Scientist: The target is a KOW domain-containing protein: MKFTTGKYVEVNGTKFYQGERVQVVSKSGQGYVGRIIDIDDNSIHLNVIGISWEIQAFFDTIEYIGRAE

The starting nanobody, numbered sequentially along its chain, is: QVQLQESGGGTVQPGGSLKLSCSAAPELAKIATQMGWFRQAPGQEREFVAGIRWSSGYAYYADSVKGRFTISRDNAMNAVYLQMNSVKAEDTAVYYCAASGGFGPSSGRDAVDYWGQGTQVTVSS

Backbone model:
Amino acid sequence: MKFTTGKYVEVNGTKFYQGERVQVVSKSGQGYVGRIIDIDDNSIHLNVIGISWEIQAFFDTIEYIGRAE
Amino acid sequence: QVQLQESGGGTVQPGGSLKLSCSAAPELAKIATQMGWFRQAPGQEREFVAGIRWSSGYAYYADSVKGRFTISRDNAMNAVYLQMNSVKAEDTAVYYCAASGGFGPSSGRDAVDYWGQGTQVTVSS
């Protein structure tokens, strides 16, 4: 049995934990698929395929977030 | 208008040290969420070297430079530094300062919104 502890964000009843792969789309329509590498008080940090440094997505800029597997 | 200005490039012997500096214009410093360094050797694509989250100072590195290079910042000076230690011939490249305003507005490759003009680092014996 494995217990998962760590940072997460909750959106519409769905929890997204650090380490999970997600699709995020901004309110301006920019989208990324990436792995959550850190979560702070107002943003998530992503590693995105094809982008060699991290992407910071502030919560108030996110239109959509969903699990990508 | 110059938004990012690098300095400190030059020639260094293998195993030696060199420190690069980048200063950001005040307007850029107000909107940047992270800054960092990329480099490009002749015949190669530009590659990430090191990044730093502007607000927290959290630093992260490409595997090829971990343990040898240190990125740091000075918020009062709107500046980012790259301390290069134990340099190797493979570190020879033009080093570019980079900044991003974060997720949202579309930007160029690697989600870099601003590039410096570059500074040459040459490791030669």

Colleague: All the structures and binding outcomes here are computed, and none is measured.

Scientist: What does A98P/S100A do in the first round?

Colleague: It scores below the starting design, which remains the template. In CDR3, Pro98 leans more on the target's Trp53 than alanine does, and Ala100 keeps serine's contact with that ring. However, the binder's Asp110 loses its hydrogen bonds to target Ser52 and Trp53, which may explain the drop.

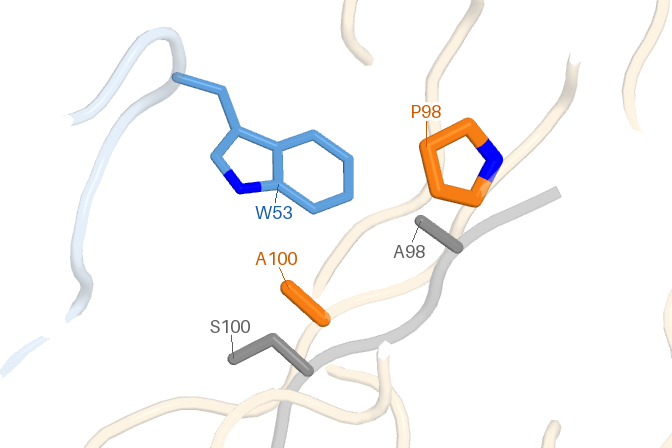
A98P/S100A beside Trp53, with old side chains gray, new ones orange and target residues blue. Dashes in these pictures mark polar contacts in a single prediction; the discussion ignores those that don't recur across predictions.

Scientist: And Y60H/D110S?

Colleague: Predicted binding is greatly reduced. In the template, CDR2's Tyr60 rests against target Trp53 and Glu54 and hydrogen-bonds to the Glu54 backbone, while Asp110 holds the Ser52 loop. The shorter replacements may not reach those partners, but the variant has no reliable placement to inspect.

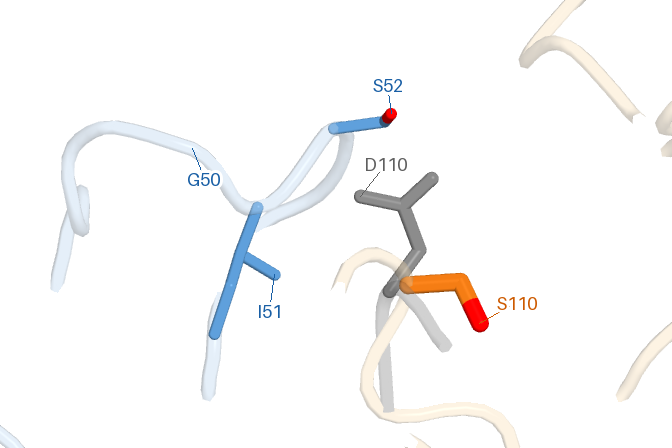
D110S near target Gly50, Ile51 and Ser52.

Scientist: How does Q34N fare in CDR1?

Colleague: It scores above the template and takes its place. Asn34 stays against the target's Trp53 but gives up glutamine's hydrogen bond to the Glu54 backbone. The binder's Thr33 gains contact with target Gln56, and its Phe103 trades Gln30 for Thr61. The shorter amide may let the loops settle better.

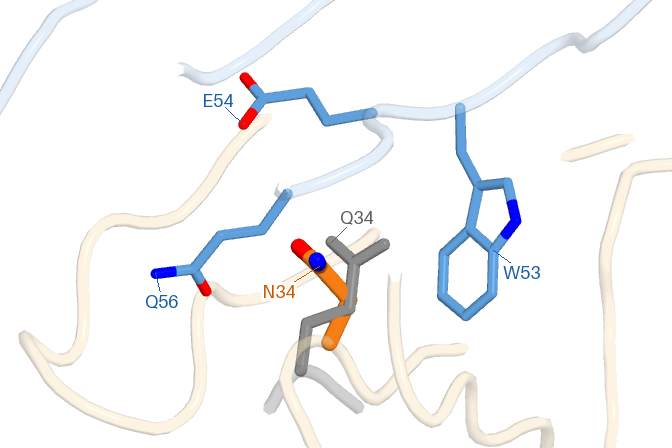
Q34N with target Trp53, Glu54 and Gln56.

Scientist: What about R53T/G102H?

Colleague: That falls far below the template, with no dependable pose. The binder's Arg53, in CDR2, lies against target His45 and forms salt bridges with Asp38 and Glu54, which neutral threonine cannot do. Histidine also adds bulk where CDR3's Gly102 grazes target Gln56, so either replacement could be responsible.

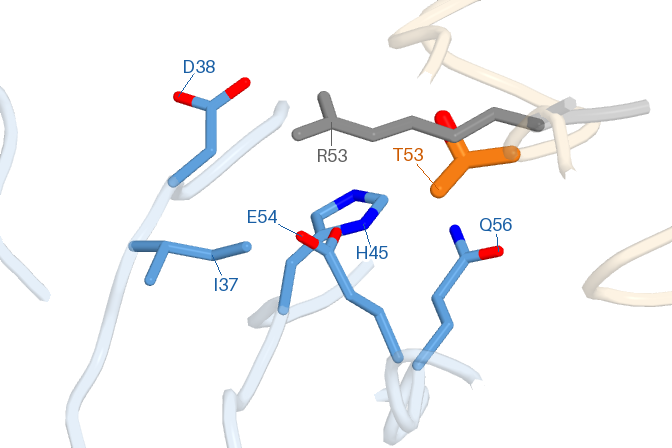
R53T facing target Asp38, His45 and Glu54.

Scientist: Next is A29I/T33N, both in CDR1.

Colleague: Predicted binding is sharply reduced. Position 29 has no lasting target contact before or after, and Asn33 meets the target's Gln56 and Phe58 as threonine does. The binder's Phe103 slips off Thr61, but the contacts hardly explain so large a drop.

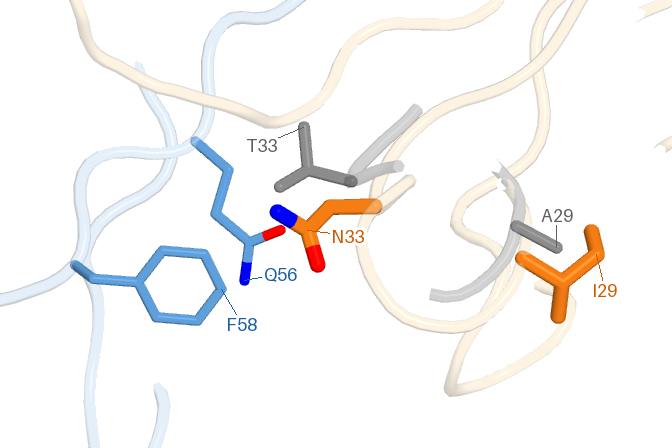
A29I/T33N, with target Gln56 and Phe58.

Scientist: What happens with T33I/F103H?

Colleague: It scores far below the template and cannot be placed with confidence. CDR3's Phe103 normally fills a largely hydrophobic patch that includes target Val24, Val25, Tyr32, Ala57 and Ile62, while its backbone bonds to that of Gln56. Polar histidine probably suits that patch poorly, though the larger Ile33 could also crowd target Phe58.

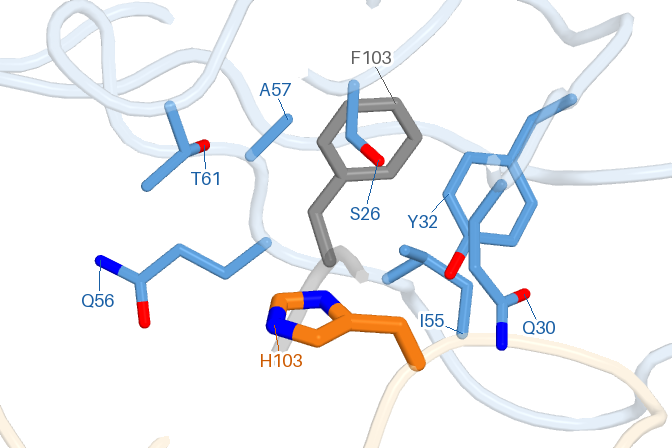
F103H among target Ser26, Tyr32, Ile55 and Ala57.

Scientist: And Y60F alone?

Colleague: Predicted binding is greatly reduced. Phe60 keeps the target's Trp53 but loses Glu54. Although the binder's Asn34 gains a bond to the Glu54 backbone, its Phe103 leaves Ile55 and Thr61, and its Ala111 leaves Ile51. Only a hydroxyl is removed, so that group seems to help seat the whole binder.

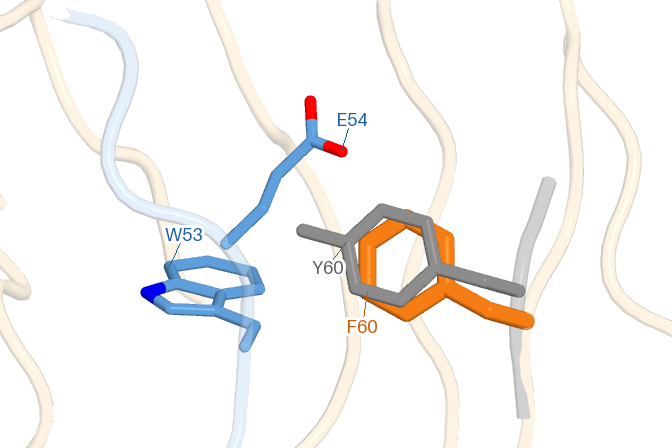
Y60F beside target Trp53 and Glu54.

Scientist: Where does T33L/Y60N land?

Colleague: Far below the template, with its docking uncertain. Leucine adds bulk where Thr33 meets the target's Gln56 and Phe58. Asparagine is polar but lacks Tyr60's ring and reach, which probably matter beside target Trp53 and Glu54.

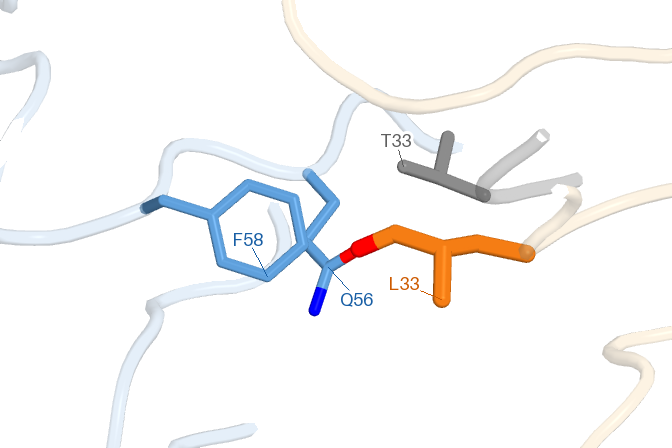
T33L beside target Gln56 and Phe58.

Scientist: The next round is N34Y/Y60E.

Colleague: Predicted binding is heavily reduced, and no trustworthy pose emerges. Tyrosine may be too large for Asn34's place against the target's Trp53. Glutamate removes the ring at position 60 and could be repelled by target Glu54.

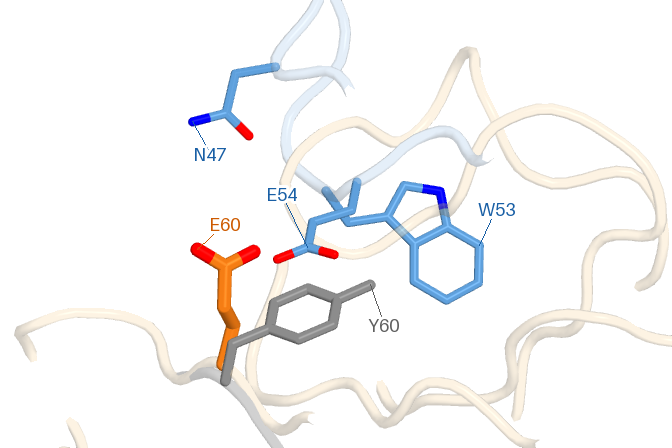
Y60E laid onto the earlier design's pose, near target Asn47, Trp53 and Glu54.

Scientist: What does T33D/Y60F give?

Colleague: A score far below the template. Y60F is already costly alone, but there it retains a pose, whereas this variant has no convincing one. That suggests a charged Asp33 adds trouble where threonine rests against the target's Phe58.

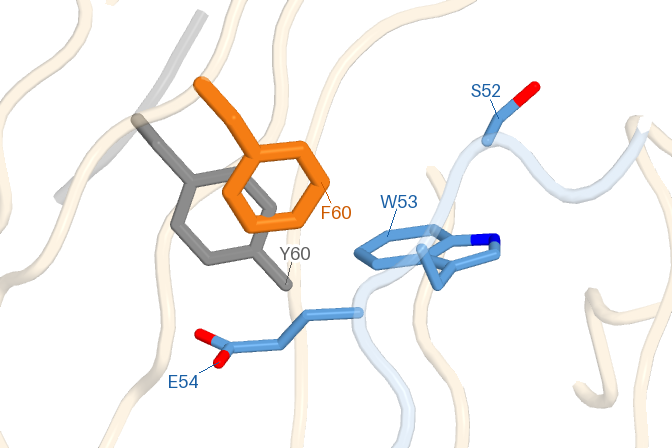
Y60F with target Ser52, Trp53 and Glu54.

Scientist: How about Y60K/A111V?

Colleague: Predicted binding is strongly reduced. Lys60 leaves the target's Trp53 and Glu54 for Ser52, bonding to its backbone. In CDR3, Val111 keeps alanine's contact with target Ile51, adds Tyr32 and Ile55, and makes a backbone hydrogen bond to Trp53. These gains apparently cannot make up for losing tyrosine, though valine's own effect is unknown.

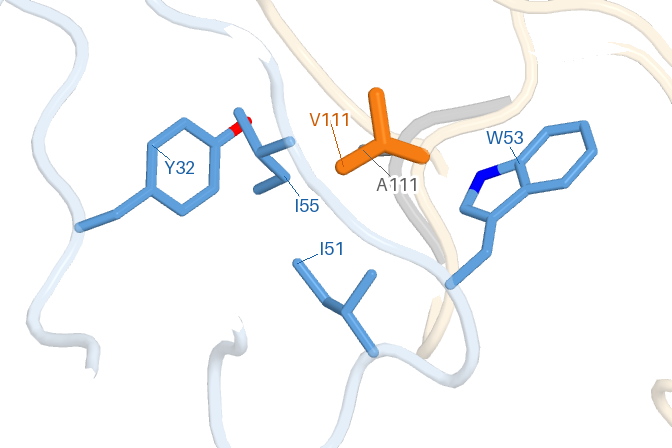
A111V among target Tyr32, Ile51, Trp53 and Ile55.

Scientist: And N34R/G36N in CDR1?

Colleague: This pair scores far below the template, without a credible placement. Asn34 sits against the target's Trp53 and Gly36 just brushes it. Both replacements are larger, so they may crowd the space that ring needs.

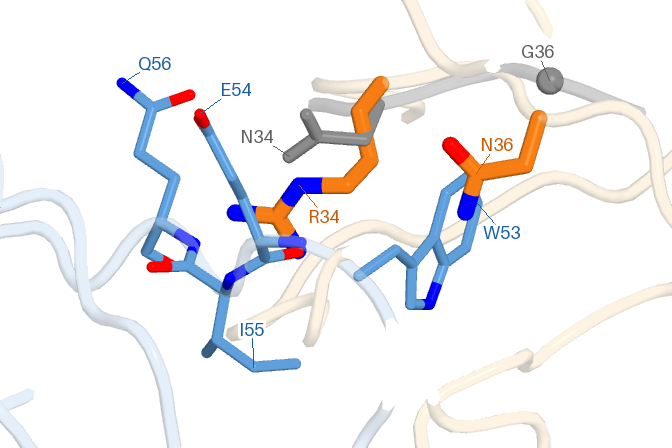
N34R/G36N laid onto the earlier design's pose, near target Trp53, Glu54 and Gln56.

Scientist: What comes of M35N/S106L?

Colleague: Greatly reduced predicted binding, and an unresolved pose. Met35 only skims the target's Trp53, and CDR3's Ser106 skims Gln30 and Tyr32, so lost contacts explain little. Methionine here usually points into a nanobody's core, which asparagine might disturb.

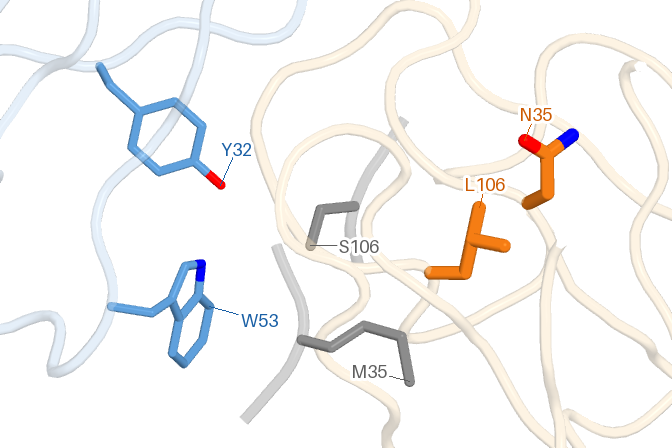
M35N/S106L, with target Tyr32 and Trp53.

Scientist: How does P105R/D110N do?

Colleague: Predicted binding is improved, and this becomes the template. Asn110 preserves aspartate's hydrogen bonds to the target's Ser52 and Trp53 without the charge. Arg105 only grazes target Gln30, Phe58 and Thr61, where proline grazes Ser28. Nearby, the binder's Gly104 gains backbone hydrogen bonds to Ser28 and Gln30, and its Ser106 to Gln30. Removing proline may free the loop to make them, though neither replacement is tested alone.

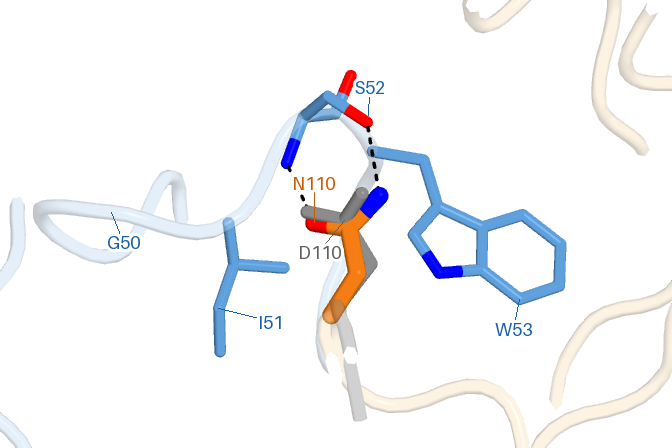
D110N beside target Ile51, Ser52 and Trp53.

Scientist: And G101L/S106N in CDR3?

Colleague: It scores above the template and is carried forward. Asn106 keeps serine's backbone bond to the target's Gln30 and adds a hydrogen bond to Tyr32, plausibly through its longer reach. The binder's Ala98 also settles against Trp53, while its Ala111 loses Ile55. Leu101, like glycine, has no consistent target contact, but it could shape the loop, so the credit cannot be divided.

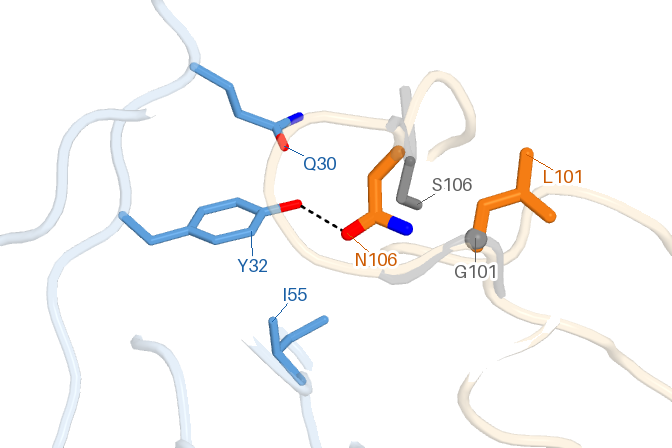
G101L/S106N, with target Gln30, Tyr32 and Ile55.

Scientist: What does S100V do?

Colleague: It scores far below the template, which is kept. Valine contacts the target's Trp53 just as serine does, so the contacts don't explain the drop. The earlier variant with alanine here also scores below its template, hinting that serine's hydroxyl matters.

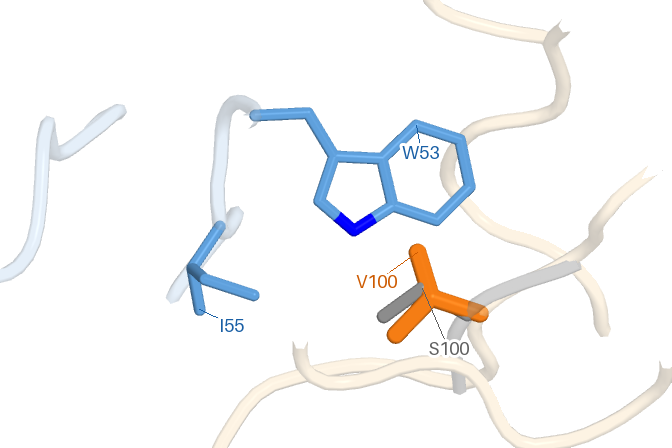
S100V near target Trp53 and Ile55.

Scientist: Which design is best overall?

Colleague: The one carrying Q34N/G101L/P105R/S106N/D110N, which scores far above the start and has a confidently predicted interface. Its sequence is: QVQLQESGGGTVQPGGSLKLSCSAAPELAKIATNMGWFRQAPGQEREFVAGIRWSSGYAYYADSVKGRFTISRDNAMNAVYLQMNSVKAEDTAVYYCAASLGFGRNSGRNAVDYWGQGTQVTVSS

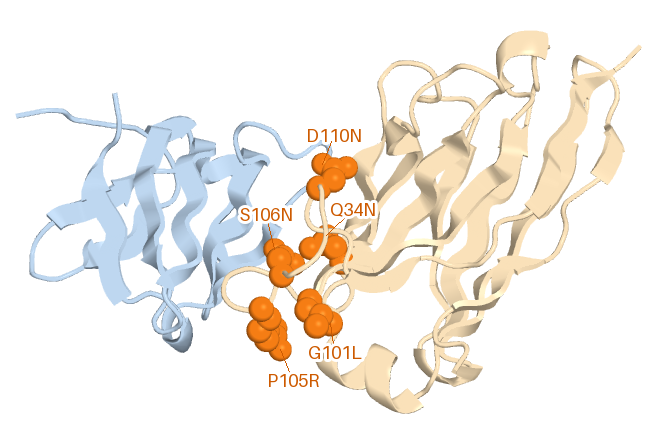
The final complex, with the target pale blue, the binder pale orange and side chains that differ from the start as orange spheres.

Scientist: So what does this target want from a binder?

Colleague: The predictions favor enclosing its Trp53 with the binder's aromatic Phe38, Phe48 and Tyr60 and compact Asn34, Ala98, Ser100 and Val112. They also favor a hydrophobic ring at binder position 103 for the patch around target Val24 and Tyr32, arginine at 53 for acidic Asp38 and Glu54, and threonine at 33 against Phe58. In CDR3, the preferred design has asparagines at 106 and 110 bonding to target Tyr32 and Ser52, with the loop's backbone bonding to Ser28 and Gln30.

The clearest things to avoid are removing Tyr60's hydroxyl and putting valine at 100. The predictions also disfavor replacing the binder's Thr33, Arg53 or Phe103, or adding bulk at 34 and 36, although that evidence comes only from paired replacements.